Engineer: The target is an SGNH hydrolase-type esterase domain-containing protein from Spirochaetota: MRPKTHKLSSIIKKNTFTLWLHAGDSISEDNHCTEGYPNYLRLADNVLRPVFSKKKYSIFNTAVGGRKLADEVLVLNDKLHKFQPDFISLMFGMNDSAAGSAALDEFIINLRKTADILKEYAKPCVFFTQNPLDYRCDIKAINCRKDYPLFAKAVTATCIKEKIPLVDIYTQWKAEVLEKDNNEHFKLMHDAVHPNHKGHEYIFQIIRKKILGV

The starting design is a 91-residue minibinder: MKKKSKAEQKELIEKARKGVKKVVKLLDIALDDEFIENFDEEIQNAYKNFKKNPDDPDAVKEFAKVLYQYSDVFMNFLDDETEEVLDQLYD

The predicted pose of the binder on its target:
């Protein structure tokens, strides 16, 4: 049977209350490089709120700037059991990649551990890859993240292997924006790493289409 | 749920072939061969068989079935048109 039941709107309709817990880094933090405009999670909240009563759901954004999957994997199980979310999303890889390709094996191990934790918890979940870098900006941030594309690919490959639902923002952004016109990519970026508010709108539209159901 | 004629099945398989080609194009952008070698045999074999024989209806059906069974895993690679075709083939 096809797993269409992972749409967030369907989960909210079935539950008395739905808690969506997100774990991530600065790309997921509220007001990080978005110039005061909503980030992609706030945009998701903005489209869900007119459809559902205030008492039907909440989005709990636990993202912390600079956070790595290596940090999250240590606390994820405790976080899930303490907060009992009905839907879980994760977005990591950019900061793990700053240690270079030497950290890739550890990152893949941590992805597998994350998958095991999510499977044992057994609630709907999704992993997001992240935006591509802007190689024309801050050379220092780019130099330490030269291997970031391998980390984004590792997320995609591990999620497919472990059967974890995936929204592959990196691949979609690369195919639809970067490879068509580099200047369109630049318009979506605040700095080398972080999307601006237009980049967050783009991420939101991908997430809306794939998982929100509104 | 009416049975589809052989002509209707052939038409759906051709639509599926187009959808599967779009998915493979995105997967080739997303992943290196080394990562694909680590997939479950079912997924790996379906992907490889389609790439070798993209016009073979059996190769098309094999990978389309994988995409249908694991559609939330592959959801970023599936557009609405392809999902509709998969539903018509396998629902």
């Amino acid at each position: 049977m096809r797993p269409k039941t992972h749409k967030l709107s369907s989960i909210i309709k079935k539950n008395t209350f739905t808690l969506w817990l997100h774990a991530g880094d600065s790309i997921s933090e509220d007001n990080h490089c978005t110039e005061g405009y909503p980030n992609y999670l706030r945009l998701a909240d903005n489209v869900l709120r007119p459809v559902f009563s205030k008492k039907k759901y909440s989005i709990f954004n636990t993202a912390v700037g600079g956070r790595k999957l290596a940090d999250e994997v240590l606390v994820l199980n405790d976080k899930l059991h303490k907060f009992q979310p009905d839907f879980i999303s994760l977005m990591f890889g950019m900061n793990d990649s700053a240690a270079g390709s030497a950290a890739l094996d550890e990152f893949i191990i941590n992805l597998r551990k994350t998958a095991d934790i999510l499977k044992e918890y057994a609630k709907p979940c999704v992993f997001f890859t992240q935006n591509p870098l802007d190689y024309r900006c801050d050379i220092k941030a780019i130099n330490c993240r030269k291997d970031y594309p391998l980390f984004a690919k590792a997320v995609t490959a591990t999620c497919i292997k472990e059967k974890i639902p995936l929204v592959d923002i990196y691949t979609q952004w690369k195919a639809e924006v970067l490879e068509k016109d580099n200047n369109e990519h630049f318009k979506l970026m605040h700095d080398a790493v972080h999307p601006n508010h237009k980049g967050h709108e783009y991420i939101f539209q991908i997430i809306r289409k794939k998982i929100l159901g509104v | 749920m009416k049975k589809k004629s052989k002509a209707e099945q052939k038409e759906l398989i051709e639509k599926a072939r187009k959808g599967v080609k779009k998915v493979v194009k995105l997967l080739d952008i997303a992943l290196d061969d080394e990562f694909i070698e680590n997939f479950d045999e079912e997924i790996q074999n379906a992907y490889k068989n389609f790439k070798k024989n993209p016009d073979d209806p059996d190769a098309v059906k094999e990978f389309a079935k994988v995409l249908y069974q694991y559609s939330d895993v592959f959801m970023n690679f599936l557009d609405d048109e392809t999902e509709e075709v998969l539903d018509q083939l396998y629902d």

How does it sit?

Analyst: All the structures and outcomes here are computed, not measured. Binder Ile29 and Ala30 rest on target Thr171, while binder Leu31, Phe35 and Phe39 cover the target helix running from Lys153 to Ile160. The binder's fourth helix follows the target loop from Lys163 to Asp168, and binder Tyr68 and Asp87 meet target Arg2. This design is our first reference.

Engineer: Should I prioritize A30T with L31I?

Analyst: No, predicted binding falls. Binder Ala30 sits against target Thr171, and Leu31 against target Lys153, Thr156 and Ala157. Both replacements branch close to the backbone, which may crowd this patch, but the variant has no reliable pose to confirm that.

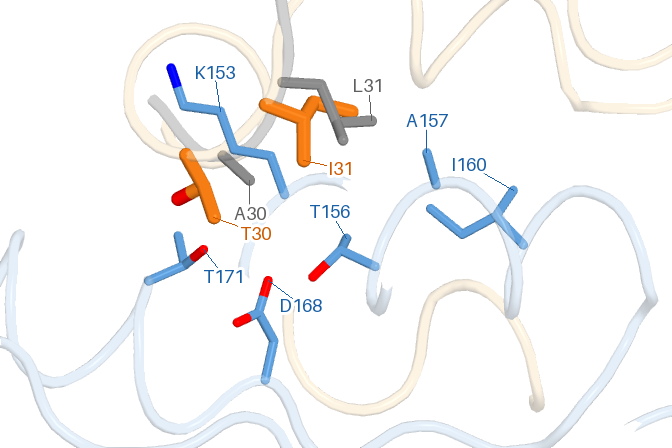
A30T and L31I overlaid on the earlier pose near target Thr156 and Thr171, with old side chains gray, new ones orange and target residues blue. Here and below, any dashes link polar atoms that lie close in one sampled model; the discussion ignores those that don't recur across predictions.

Engineer: Is D72N predicted to improve on the reference?

Analyst: No, they are roughly equal. In the binder's fourth helix, Asp72 touches target Pro165, whereas Asn72 touches Pro3. Neither forms a salt bridge, so the charge seems dispensable.

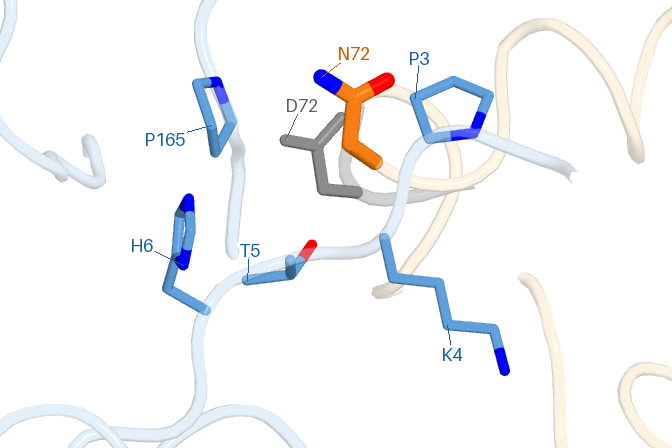
D72N beside target Pro3 and Pro165.

Engineer: Is modelled binding better after M75L?

Analyst: It's worse. Binder Met75 lies against target Pro165, Leu166 and Ile211, and its backbone hydrogen-bonds to Lys210. With leucine the placement becomes uncertain; perhaps a branched chain cannot fit where flexible methionine does.

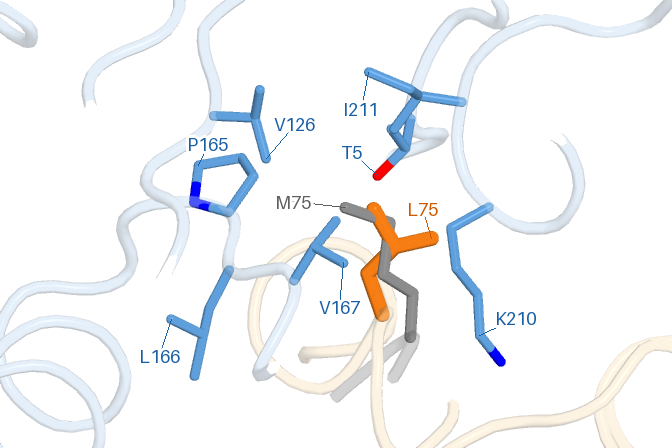
M75L among target Pro165, Leu166, Lys210 and Ile211.

Engineer: I29Q, Y68Q and Y70D: keep or toss?

Analyst: Toss; predicted binding worsens. The original side chains lean on target Thr171, Arg2 and Lys163, respectively. Polar replacements probably sacrifice that packing, though no dependable pose emerges and the blame cannot be divided.

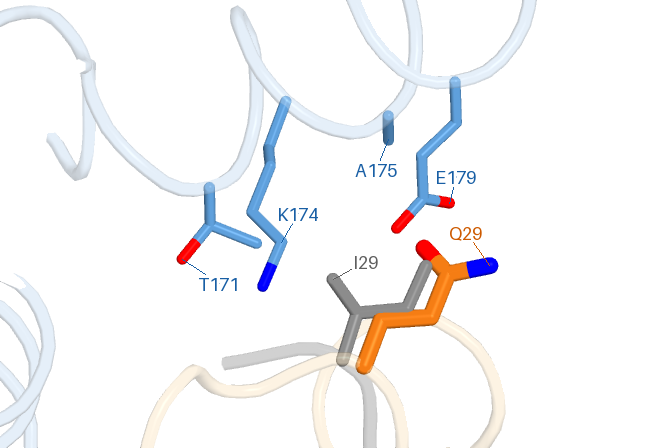
I29Q overlaid on the earlier pose near target Thr171, Lys174 and Ala175.

Engineer: Should the variant with L27H, F39W and D72Q bind more or less avidly?

Analyst: Less avidly, by prediction. Binder Leu27 only grazes target Ile160, Phe39 covers Ala157 and Ile160, and Asp72 meets Pro165. Tryptophan might be too bulky, but the variant's position is unresolved and any of the three could be responsible.

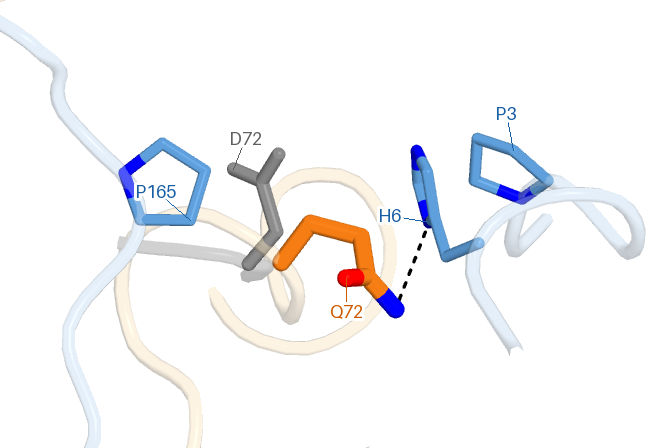
D72Q near target Pro3, His6 and Pro165.

Engineer: Compared with the reference, does M75D improve binding?

Analyst: Yes, predicted binding improves, making this the reference. Binder Asp75 trades methionine's hydrophobic contacts for a hydrogen bond to target Thr5, suggesting that this spot rewards a polar partner. Elsewhere, binder Leu26 reaches target Thr171 and Phe77 reaches Ile160, although binder Asp40 loses its salt bridge to target Lys163.

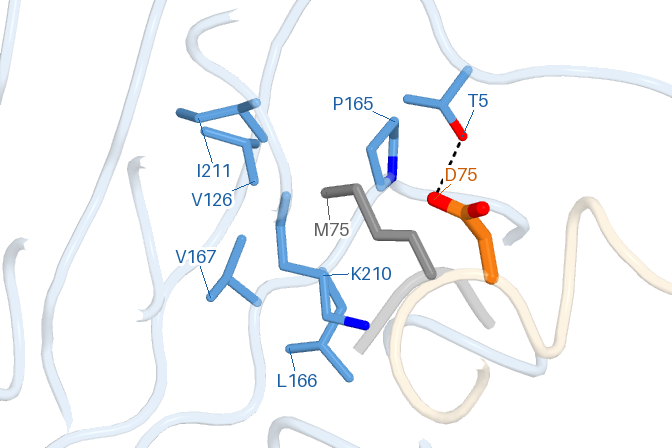
M75D near target Thr5, Pro165 and Lys210.

Engineer: Should I prioritize L31S, D75A and E83A together?

Analyst: No, predicted binding falls sharply. Serine offers little to cover target Thr156 and Ala157, and the alanines can neither hydrogen-bond to Thr5 as binder Asp75 does nor pair with Arg2 as binder Glu83 does. No convincing pose remains.

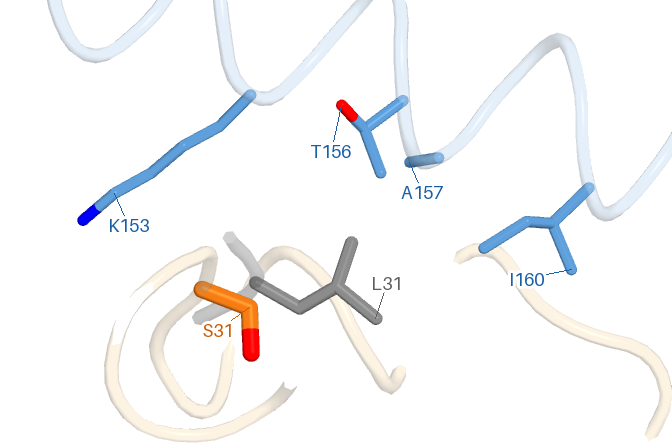
L31S beside target Thr156 and Ala157.

Engineer: Is D32N with N38L an improvement?

Analyst: Yes, a predicted improvement, and the new reference. Binder position 32 has no stable contact either way. In the second helix, Asn38 only brushes target Lys161, while Leu38 settles on Ala157, plausibly extending the nonpolar patch. Binder Asp80 also pairs with target Lys209. Neither replacement can take sole credit.

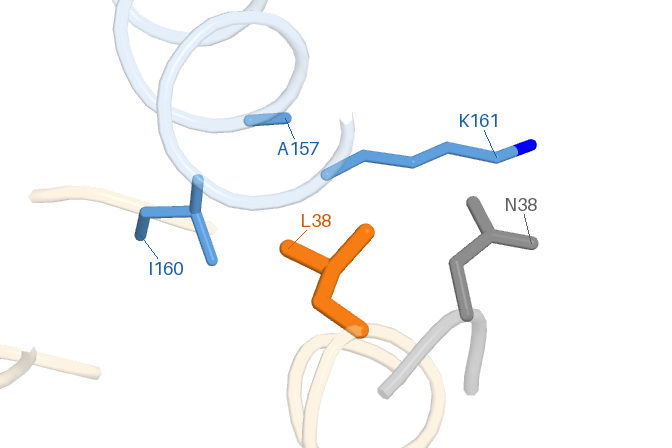
N38L beside target Ala157, Ile160 and Lys161.

Engineer: Is binding better after A30S and E83R?

Analyst: It's predicted to be worse. Binder Ser30 stays on target Thr171 and adds hydrogen bonds to it and Asp168. But Arg83 replaces a salt bridge to target Arg2 with a nearby like charge, and binder Tyr68 loses hold of that arginine. Repulsion may outweigh the new bonds.

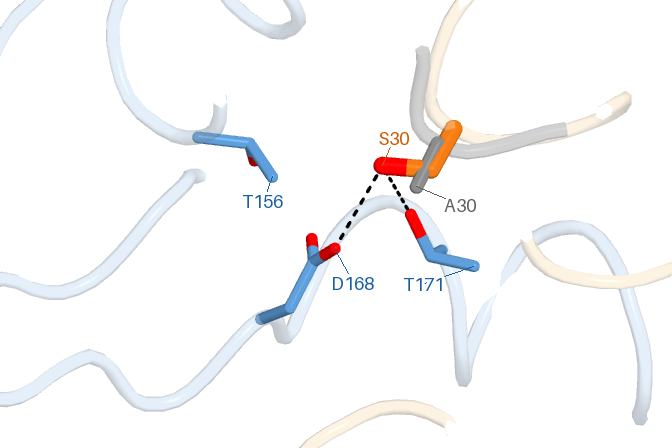
A30S near target Asp168 and Thr171.

Engineer: V23A, D72N and E83L: keep or toss?

Analyst: Keep; modelled binding improves, so this becomes the reference. Binder position 23 makes no lasting target contact. Asn72 goes beyond aspartate's contact with target Pro3, adding backbone hydrogen bonds with Pro3 and Thr5 and touching Lys4. Leu83 still leans on target Arg2, without the salt bridge. D72N alone made no clear difference earlier, so it may depend on the other changes.

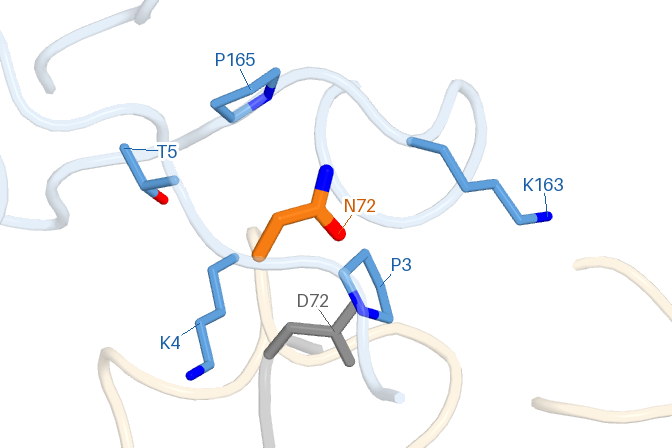
D72N alongside target Pro3, Lys4 and Thr5.

Engineer: With L38R, Y70F and L83F, is binding more or less avid?

Analyst: Much less avid in the prediction. Binder residue 38 keeps its backbone bond to target Lys161, but arginine brings positive charge near target Arg112, a likely penalty. The phenylalanines also lose the contacts that binder Tyr70 and Leu83 make with target Lys163 and Arg2.

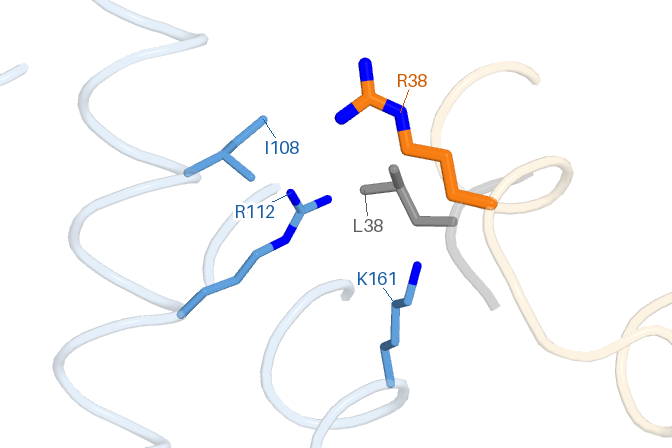
L38R near target Ile108, Arg112 and Lys161.

Engineer: Against the reference, do L38A and Q69E improve binding?

Analyst: No, predicted binding is on a par, and the reference stays. The bond from binder position 38 to target Lys161 uses the backbone, so alanine preserves it. Position 69 merely skims target Pro3 with either side chain.

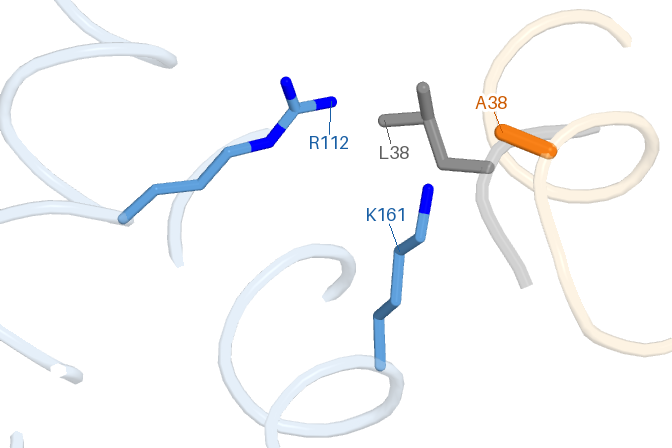
L38A near target Arg112 and Lys161.

Engineer: Should I prioritize Y68D, F77E and D80Y?

Analyst: No, computed binding drops steeply, with no trustworthy pose. Binder Tyr68 covers target Met1 and Arg2 and bonds to Arg2's backbone, Phe77 covers Asp168 and Thr171, and Asp80 hardly reaches Lys209. Losing both rings probably hurts, and Glu77 could repel target Asp168.

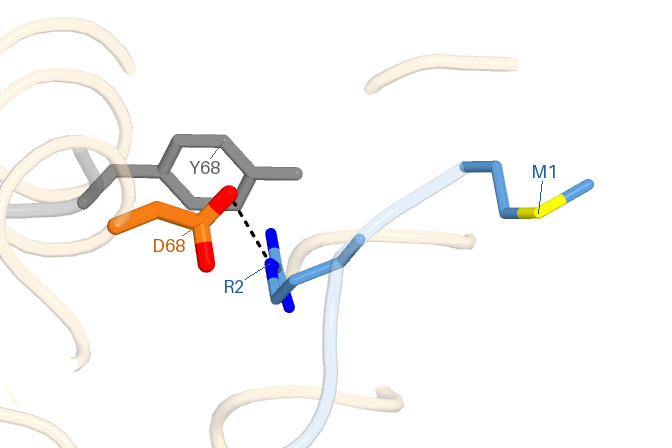
Y68D beside target Met1 and Arg2.

Engineer: Is the variant with F39L, V73S and F77Y an improvement?

Analyst: Yes, by prediction, and it takes over as the reference. Binder Leu39 still covers target Ala157 and Ile160, while Ser73 keeps Ile160 but releases Lys163 and Ile164. Tyr77 retains the ring's packing and adds a hydrogen bond to target Asp168. Binder Asp75 also gains a salt bridge to target Lys210. The added polar contacts plausibly help, though no replacement is isolated.

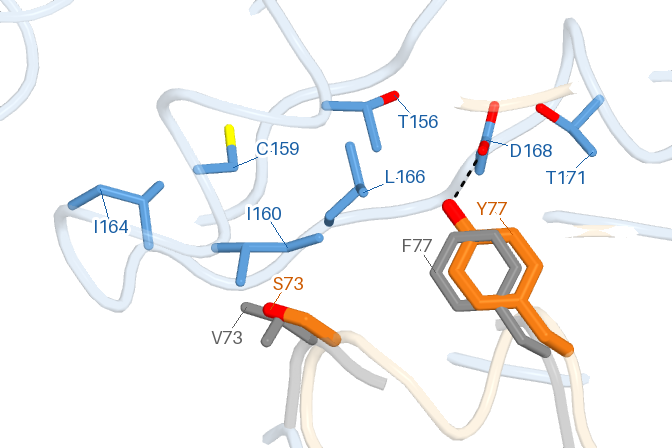
V73S and F77Y near target Ile160, Asp168 and Thr171.

Engineer: Is binding better after N32R, L39N and D87A?

Analyst: It's predicted to be far worse, with no settled pose. Binder Asn32 touches target Lys153, which could repel an arginine. Asparagine is a poor substitute for Leu39 on target Ala157 and Ile160, and alanine cannot form Asp87's salt bridge to target Arg2.

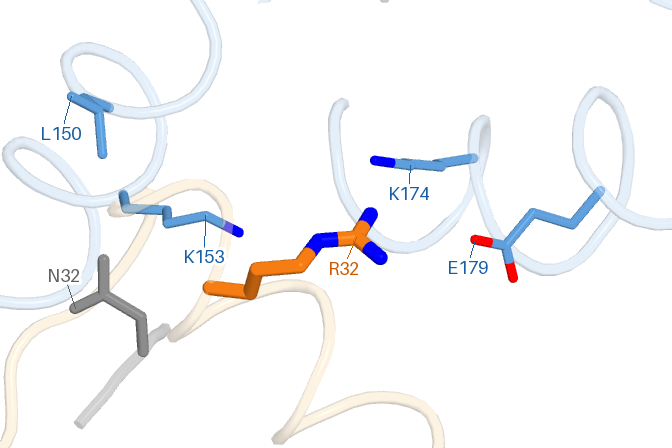
N32R overlaid on the earlier pose near target Leu150 and Lys153.

Engineer: L31P, Q69H and N72H: keep or toss?

Analyst: Toss; modelled binding worsens greatly. Binder Pro31 loses leucine's grip on target Thr156 and Ala157, and neighboring Ile29 and Ala30 leave target Thr171, suggesting a distorted loop. His72 touches target Pro3 but lacks Asn72's backbone bonds to Pro3 and Lys210. Position 69 remains marginal.

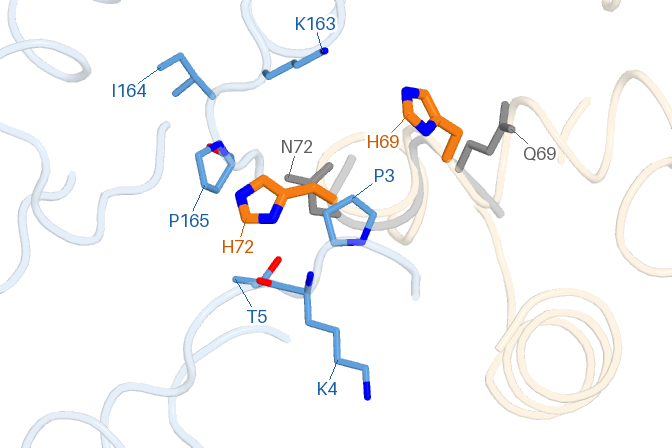
N72H and Q69H near target Pro3, Lys4 and Thr5.

Engineer: Do S71V, S73T and N76S make binding more or less avid?

Analyst: About equally avid, as modelled, so the reference stands. Binder Val71 rests on target Pro3, giving up serine's hydrogen bond there and its contact with Arg2. Thr73 adds target Cys159 and a bond to Ile164's backbone. Ser76 keeps asparagine's bond to the backbone of target Asp168 but loses the one to Leu166. Gains and losses appear to cancel.

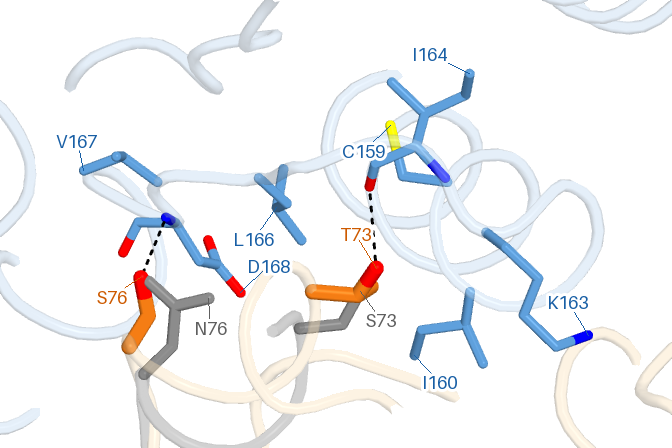
N76S and S73T near target Cys159, Ile164, Leu166 and Asp168.

Engineer: Compared with the reference, does I29E with L39P improve binding?

Analyst: No, predicted binding declines severely. Binder Glu29 loses isoleucine's contacts with target Thr171 and Ala175 and puts negative charge near Glu179. Pro39 no longer covers target Ala157 and Ile160. Either change could be costly.

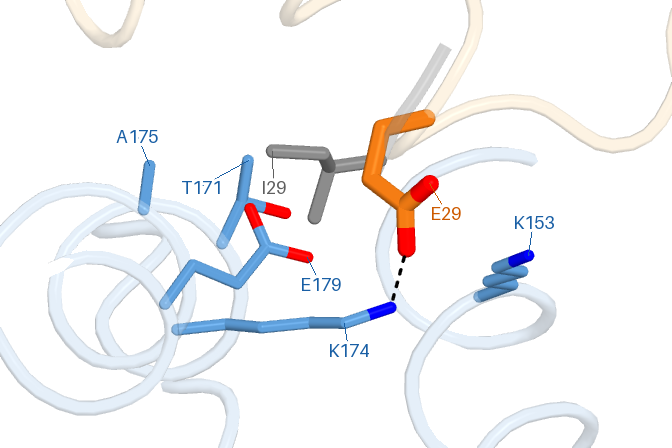
I29E near target Thr171, Ala175 and Glu179.

Engineer: Which design is best overall?

Analyst: The one carrying V23A, D32N, N38L, F39L, D72N, V73S, M75D, F77Y and E83L. It is predicted to bind far better than the start, with a confidently modelled interface: MKKKSKAEQKELIEKARKGVKKAVKLLDIALNDEFIELLDEEIQNAYKNFKKNPDDPDAVKEFAKVLYQYSNSFDNYLDDETLEVLDQLYD

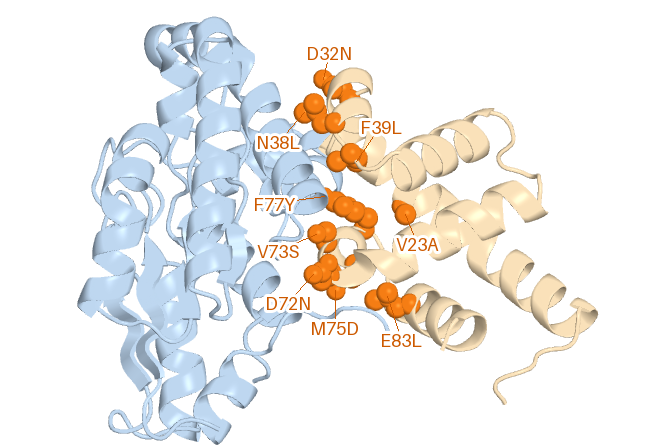
The final complex, with the target pale blue, the binder pale orange and side chains that differ from the start as orange spheres.

Engineer: What does this target want from a binder?

Analyst: The predictions favor nonpolar cover on its helices: binder Leu31, Phe35 and Leu39 across the stretch from target Lys153 to Ile160, Phe74 on Ile160, and Leu26, Ile29 and Ala30 around Thr171. Along its loops they favor hydrogen bonds: binder Asn72 with the backbone of target Pro3, Asn76 with that of Leu166 and Asp168, and Tyr77 with Asp168. Binder Tyr68 covers target Met1 and Arg2, while binder aspartates 40, 75 and 87 pair with target Lys161 and Lys163, Lys210, and Arg2, respectively.

They disfavor leucine at binder position 75. They also weigh against prolines or small polar residues at 31 and 39, arginines facing target Arg2, Arg112 or Lys153, and glutamates near target Asp168 or Glu179, though those warnings come from combined replacements and are less certain.